The target was hemagglutinin/amebocyte aggregation factor-like isoform X1 from Scyliorhinus torazame, possibly a single domain of it: MPGVRVVGLFLCVLLARQGAPFDDPEKRWLIEDSIGMSYVCPRGGSISVIVSQLSNITRDRVWDFACKASFRGIINCSWSDYVNNYDEGVHFSCPSESLISGVQNMRSLTHKQRKWKFQCCGRFSVCFANCVWTQYVNRADEYFSWLVPGDFYLVGIGSSNGEVSALHQWQYRYCVMFPTVMPVI

The starting design was a 64-residue minibinder: MRDVFDLLEEYFRDDPEARAQLAEIRRRAEALAARSGDDGPELEAEIRTSRGTTLKYRLRWERR

Folding the sequences together gives this model.
């Protein structure tokens, strides 16, 4: 009687330890979708480096970011709503007196397109002016690494429009940070 | 054709924290595939890179 129980347990343990179904060389894990990404700077930072390339794994753009310290003291941050629909490019600037400190996107289930939203942060004591939009920084499938120019801050993001978001070209809006000057009324 | 986990492990070769997360996801995926019948399971995976980016993937166990 003990030998029968031991054999049964041994067989169950052996099957469980293999961890895979029958040895079928045609079955494997596949990537179905790159659902989305998110990135948030450390508190008081803003995005200062944007790196992007087309992934052979997902056949979509992947993103990487770096930040710079941008504020001291108390800041107010809020996320935008999604700034585009799946069939649209991106054209967004943070509300006046704020900069971009975070990014999120999500993929459409039916299209190779993405919706984007951004975290905007600001302080009462500062404003942003003397702004510039770049030209597109990439060709459709090109790797790019873009740095916010020294002493400027990222406040806006734009893209070309098209059916395949991985092929979009990207452009950025950056501004100078000033102390707030309020008229006395 | 290579398994997606082999491809993702190569992609994250310079990110030990991402690779550790990927290894856990792989163990979870292997356990799930071992219990599966004809229809392949799906798995949502989330990897936080060493630079702080969160990436989300949907994976499926299926016959080619």
């Amino acid at each position: 009687m003990p030998g029968v129980r031991v054999v049964g347990l041994f067989l169950c343990v052996l099957l469980a330890r293999q961890g895979a179904p029958f040895d079928d060389p045609e079955k494997r894990w596949l990537i179905e979708d790159s659902i989305g990404m998110s990135y948030v700077c450390p508190r008081g930072g803003s995005i200062s480096v944007i790196v992007s390339q087309l992934s052979n794994i997902t056949r979509d753009r992947v993103w990487d970011f770096a930040c710079k310290a941008s504020f001291r003291g108390i800041i107010n941050c809020s996320w935008s709503d999604y700034v585009n629909n799946y069939d649209e490019g991106v054209h967004f600037s943070c509300p006046s007196e704020s900069l971009i400190s975070g990014v999120q996107n999500m993929r459409s289930l039916t299209h190779k397109q993405r919706k984007w939203k951004f975290q905007c942060c600001g302080r009462f004591s500062v404003c942003f002016a003397n702004c510039v939009w770049t030209q597109y920084v990439n060709r459709a499938d090109e790797y790019f690494s873009w740095l916010v120019p020294g002493d400027f801050y990222l406040v806006g993001i734009g893209s070309s429009n098209g059916e395949v978001s991985a092929l979009h070209q990207w452009q950025y809006r950056y501004c100078v940070m000033f102390p707030t000057v309020m008229p006395v009324i | 054709m290579r398994d997606v986990f082999d491809l993702l492990e190569e992609y994250f070769r310079d990110d030990p924290e991402a690779r550790a997360q990927l290894a856990e996801i792989r163990r979870r995926a292997e356990a799930l595939a071992a219990r599966s019948g004809d229809d392949g399971p799906e798995l949502e995976a989330e990897i936080r890179t060493s630079r702080g980016t969160t990436l989300k993937y949907r994976l499926r166990w299926e016959r080619r």

The binder's second strand paired with the target backbone between Arg28 and Ser38. Its helices and first strand gathered around target Trp29, the first helix also reached target Ile57, and binder Arg51 formed a salt bridge with target Asp64. No experiment was performed; all structures and effects on binding were computed. Each step altered the binder and was compared with the baseline, the best design up to that point.

The predicted effect of the first step, Val4→Ile, Thr53→Ile and Trp61→Arg, was much stronger binding. Thr53 had only grazed the target, whereas Ile53 packed against target Tyr39, Asp64 and Phe65, plausibly because a larger nonpolar side chain suited the aromatic patch. Ile4 retained the valine's contacts with target Trp29, Leu30 and Ile31. Arg61 still lay against target Lys27 and Trp29 but left Arg28, which binder Glu62 now packed against. No substitution could be credited alone, and all three entered the baseline.

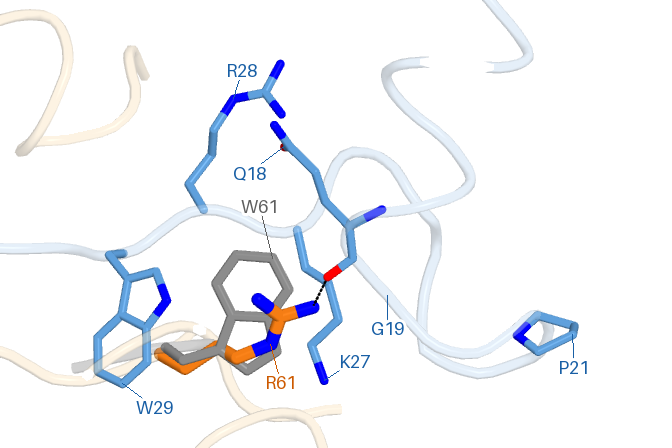
Trp61→Arg near target Lys27, Arg28 and Trp29, with the old side chain gray, the new one orange and target residues blue. In every panel, a dashed line is a polar contact in that particular model; the text follows the consensus of the predictions, so the two can differ.

Had Asp3→Val, Leu32→Phe and Arg60→Ser been tested, the variant would be expected to fall far behind the baseline. It could not be placed reliably on the target. Asp3 had hydrogen-bonded to the backbone of target Trp29, which Leu32 only brushed, and Arg60 had formed a salt bridge with target Glu32. Valine and serine could not supply those polar side-chain interactions, which may have contributed.

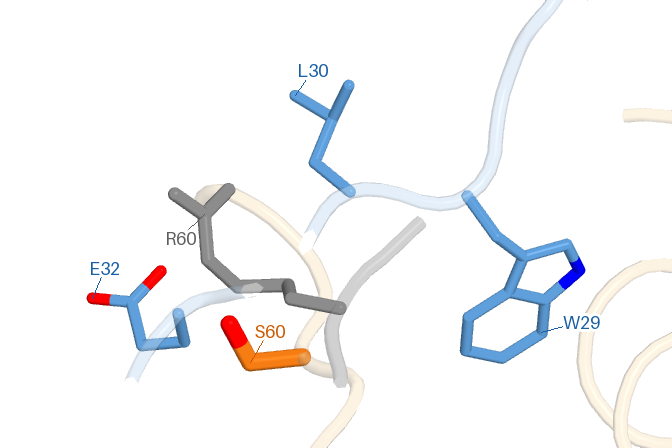
Arg60→Ser, laid onto the baseline pose, with target Trp29, Leu30 and Glu32.

Leu7→Glu, Asp38→Glu and Pro41→Arg kept predicted affinity near the baseline. Glu7 packed against target Ile57, which the leucine had barely reached, but binder Glu62 lost a hydrogen bond to the target Arg28 backbone. Position 38 still had no steady contact and position 41 only skimmed target Trp29, suggesting a tolerant periphery. The baseline was retained.

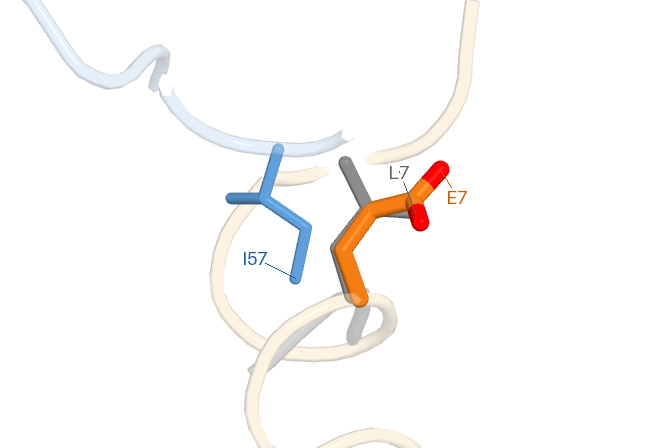
Leu7→Glu beside target Ile57.

The Pro41→Ala, Leu43→Thr and Tyr57→Asn variant was predicted to bind far worse and was dropped. No dependable pose emerged. Leu43 had rested on target Trp29, with Pro41 at its fringe, and Tyr57 on target Ile31 and Ser34. Shrinking these side chains together may have removed too much packing surface.

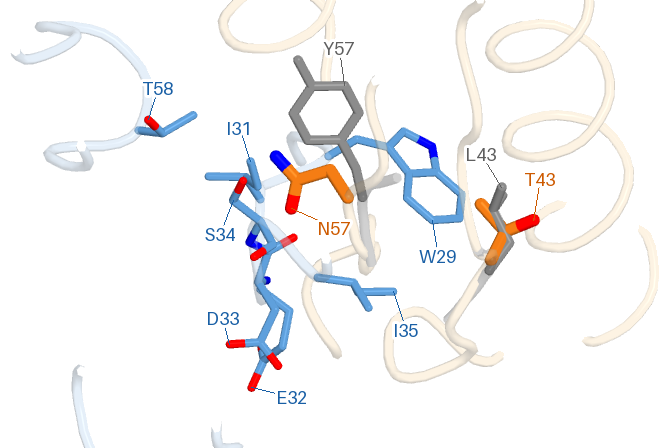
Tyr57→Asn and Leu43→Thr, laid onto the baseline pose, with target Trp29, Ile31 and Ser34.

The Leu32→Phe, Tyr57→Phe and Arg63→Leu mutant was expected to bind much less avidly than the baseline. Its position on the target was unresolved. Leu32 and Arg63 had barely met target Trp29 and Lys27, respectively, and Phe57 preserved the ring, so the old contacts explained little. The missing hydroxyl might have mattered, but so might Leu32→Phe, which also appeared in the second step.

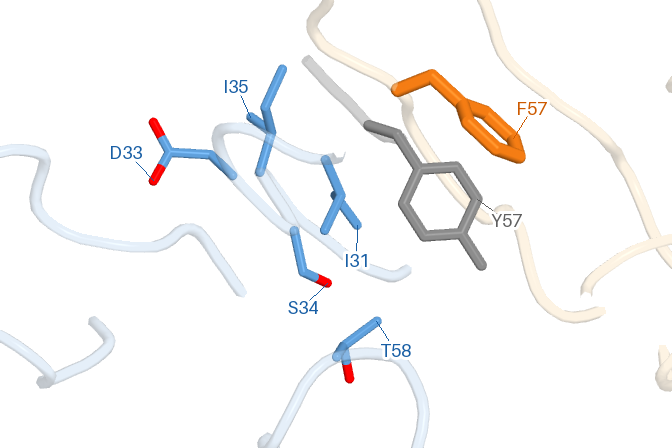
Tyr57→Phe, laid onto the baseline pose, with target Ile31, Ser34 and Thr58.

Ile4→Leu with Tyr11→Phe was predicted to weaken binding. Leu4 packed against the same target residues as the isoleucine but lost its backbone hydrogen bond to target Trp29, as did neighboring binder Asp3. Phe11 extended from target Ile57 to Thr58 and Val62. The added packing apparently did not offset the loosened start of the helix.

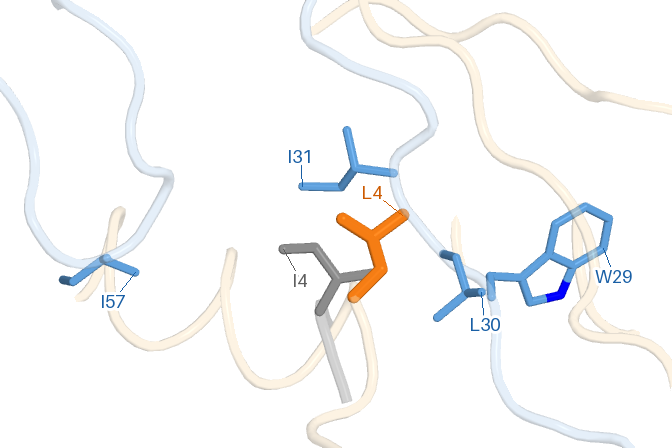
Ile4→Leu among target Trp29, Leu30, Ile31 and Ile57.

In a test, Tyr11→Phe, Arg60→Met and Arg61→Met would be expected to trail the baseline. Met60 preserved the backbone pairing with target Leu30 and the packing against Glu32, but being uncharged it lost the salt bridge. Met61 kept target Trp29 and released Lys27, while Phe11 stayed on target Ile57. This suggested that the arginines offered more than their long aliphatic stems.

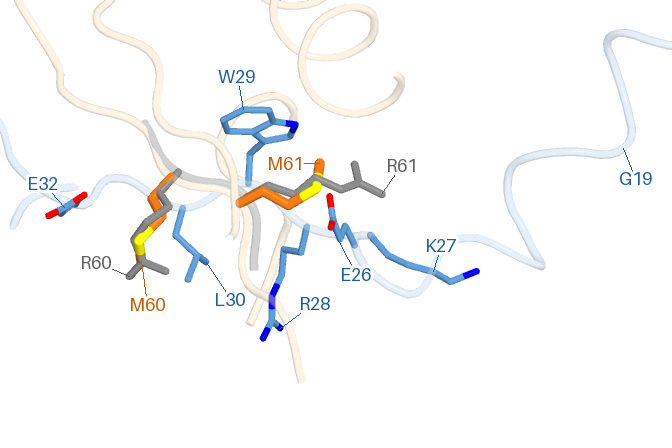
Arg61→Met and Arg60→Met with target Lys27, Trp29, Leu30 and Glu32.

Relative to the baseline, Tyr11→Gly, Asp38→Leu and Lys56→Asp sharply lowered predicted affinity. No trustworthy complex was obtained. Tyr11 had covered target Ile57, and Lys56 had paired with the backbone of target Ile35 and Gly36 while packing against Ile35; Asp38 had no steady partner. Glycine favors helices poorly and aspartate favors strands poorly, so the binder's own structure may have suffered.

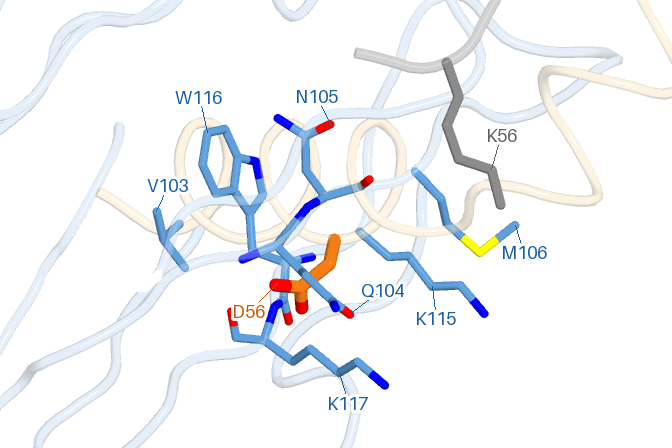
Lys56→Asp, laid onto the baseline pose, with target Gln104, Asn105, Met106 and Lys117.

The Ala29→Ser, Gly52→Ser and Arg58→Val variant was set aside, with far poorer predicted binding. It lacked a credible pose. Ala29 had packed against target Trp29, and Gly52 had grazed target Ser38 and Tyr39. Arg58 had lain across target Glu32 and Ile35 and formed a salt bridge with Asp33. Valine had neither that reach nor that charge, one plausible cause.

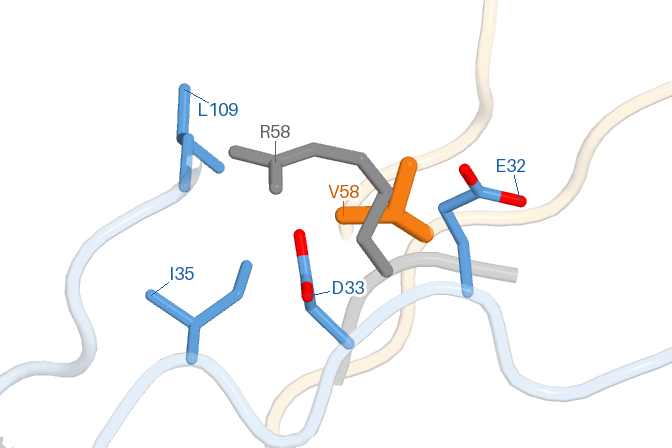
Arg58→Val, laid onto the baseline pose, with target Glu32, Asp33, Ile35 and Leu109.

The Tyr11→Arg, Glu30→Ile and Lys56→Trp mutant was predicted to bind more avidly than the baseline. Trp56 kept the lysine's backbone pairing and spread its broad ring from target Ile35 over Gly36, Met37 and Ser38. Ile30 packed against target Asp23, where the glutamate, possibly repelled, had made no steady contact. Arg11 left target Ile57 and only brushed Val62. The pose shifted, taking binder Leu43 off target Trp29 and bringing Ala33 onto it. The new packing probably outweighed the losses, and this became the baseline.

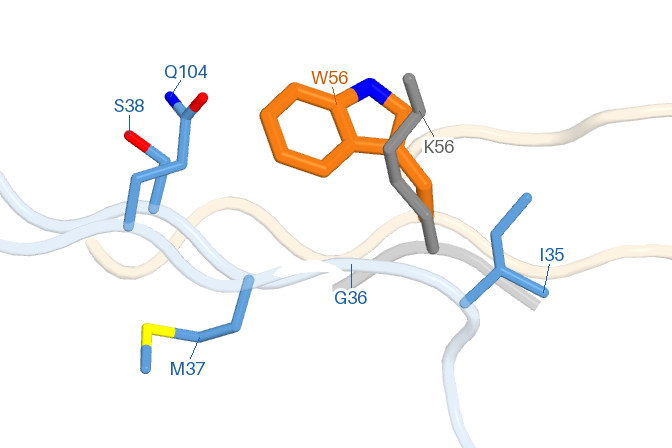
Lys56→Trp with target Ile35, Gly36, Met37 and Ser38.

The consequence of Asp3→Glu, Arg61→Met and Glu62→Tyr was predicted to be much weaker binding. In the new baseline, Arg61 formed a salt bridge with target Asp23 and hydrogen-bonded to the backbone of target Asp24 and Lys27. Met61 retained only packing. Glu3 left target Trp29, Tyr62 stopped packing against target Arg28, and the pose moved. Loss of the arginine's polar anchoring was a reasonable, though unisolated, explanation.

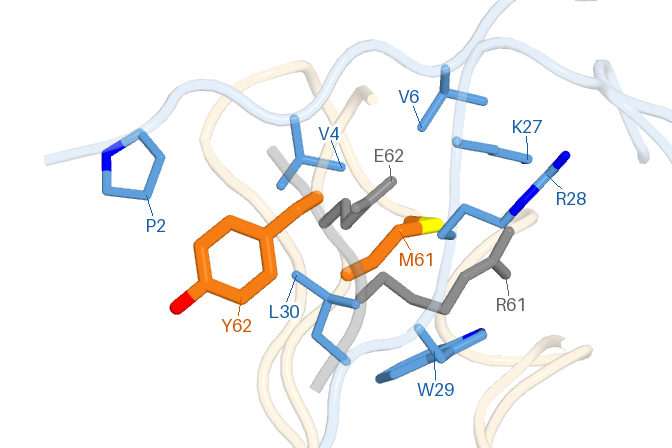
Arg61→Met and Glu62→Tyr with target Lys27, Arg28, Trp29 and Leu30.

If assayed, Phe5→Val, Arg61→Trp and Arg64→Thr would be expected to finish well behind the baseline. The smaller Val5 no longer reached target Trp29. Trp61 packed against target Lys27, Arg28 and Trp29 but gave up the arginine's salt bridge and hydrogen bonds. In the shifted pose, Thr64 gained backbone pairing with target Glu26, and binder Asp38 a salt bridge with target Lys27, evidently without compensating.

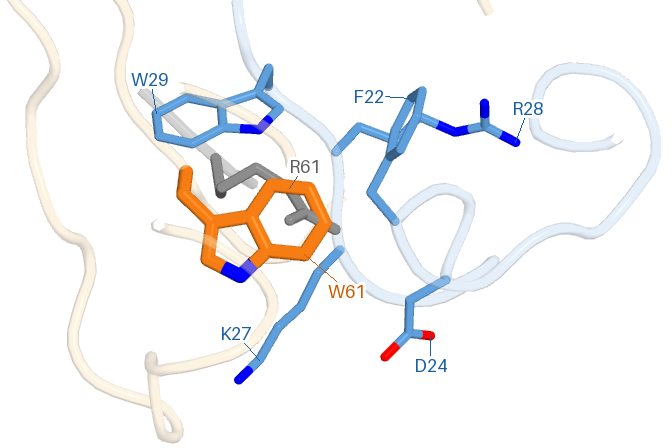
Arg61→Trp, with the baseline binder laid onto the new pose, beside target Asp24, Lys27 and Trp29.

Ala34→Glu with Leu43→Gln raised predicted affinity above the baseline. The substituted residues did not explain this: Glu34 traded packing on target Phe22 for an ordinarily unfavorable approach to Asp24, and Gln43 merely skimmed target Trp29, where the leucine had no steady contact. Binder Arg27 and Ile30 now packed against target Pro21, so the benefit may have been indirect. Both substitutions were carried forward.

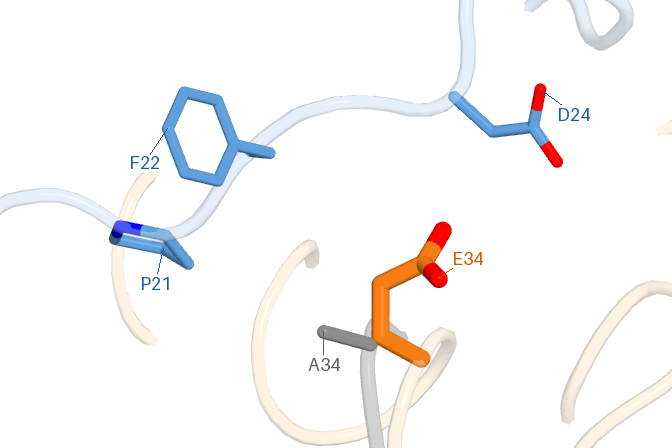
Ala34→Glu with target Pro21, Phe22 and Asp24.

The Glu44→Asp, Tyr57→Lys and Glu62→Tyr variant had much worse predicted binding and was not kept. Its placement was uncertain. Glu44 had packed against target Ile35, Tyr57 against target Asp33 and Ser34, and Glu62 against target Leu30 while pairing with the Arg28 backbone. Every replacement of Tyr57 had accompanied loss of a reliable pose, suggesting a specific need for tyrosine, although it was never changed alone.

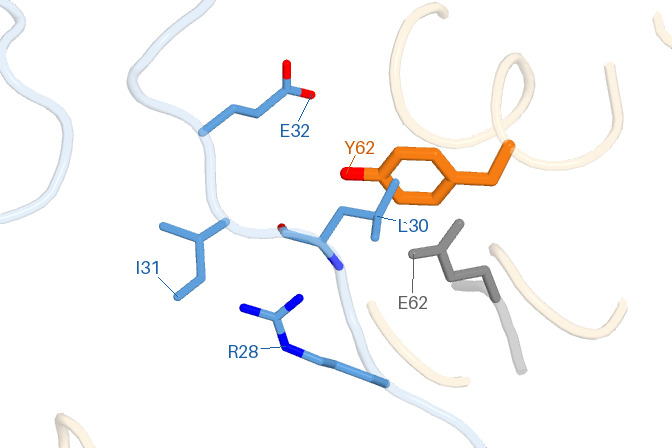
Glu62→Tyr, laid onto the baseline pose, with target Arg28, Leu30, Ile31 and Glu32.

The Leu7→Tyr and Arg64→His mutant was expected to hold the target far less avidly than the baseline. Tyr7 added target Thr58 to its contact with Ile57. However, Arg64 had hydrogen-bonded to the backbone of target Pro25 and Glu26 and packed along Glu26, Lys27 and Arg28, whereas the shorter His64 barely reached Lys27. The binder's packing on target Pro21 also disappeared. Loosening at this end of the interface probably outweighed the gain.

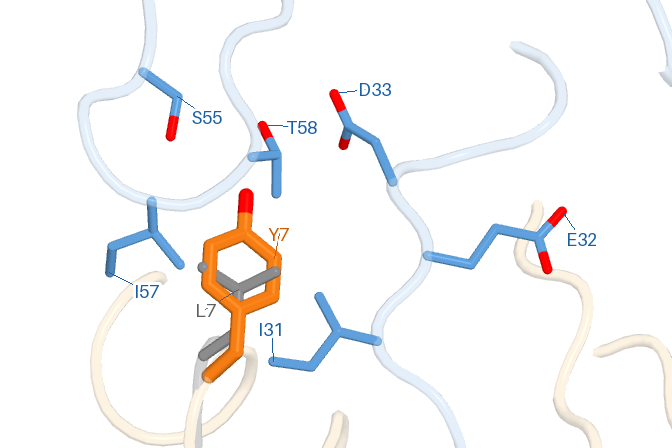
Leu7→Tyr with target Ser55, Ile57 and Thr58.

The best design came from the thirteenth step and was predicted to bind far better than the start, with a confidently modelled interface. It carried Val4→Ile, Tyr11→Arg, Glu30→Ile, Ala34→Glu, Leu43→Gln, Thr53→Ile, Lys56→Trp and Trp61→Arg: MRDIFDLLEERFRDDPEARAQLAEIRRRAIALAERSGDDGPEQEAEIRTSRGITLWYRLRRERR

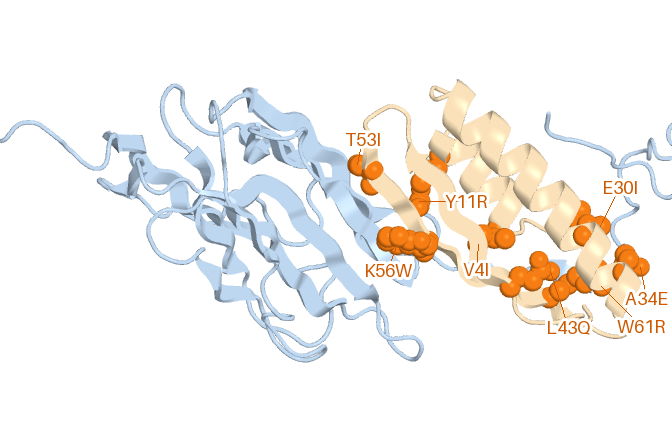
The final complex, with the target pale blue, the binder pale orange and side chains differing from the start as orange spheres.

The predictions favored a binder strand paired with the target backbone through positions 54, 56, 60, 62 and 64, although substitutions were always grouped and individual preferences remained inferences. Along it, they favored nonpolar Ile53 against target Met37 and Tyr39, a broad Trp56 over target Ile35 to Ser38, and Tyr57 beside target Asp33 and Ser34. Target Trp29 called for hydrophobic cover from binder Phe5, Ala29, Ile30, Ala33 and Leu59, with Ile30 also reaching target Pro21.

The acidic parts of the site suited long, positive side chains: binder Arg58 and Arg60 at target Glu32, Arg11 at target Asp33, Arg63 at target Glu26 and Arg51 at target Asp64. Arginine was also preferred at binder positions 61 and 64, along target Lys27 and Arg28. The predictions argued against replacing Tyr57, neutralizing Arg58, Arg60 or Arg61, shortening Phe5 or Arg64, or introducing Phe32, Asp56 or Tyr62, and against adding peripheral packing at the expense of hydrogen bonds to the target backbone.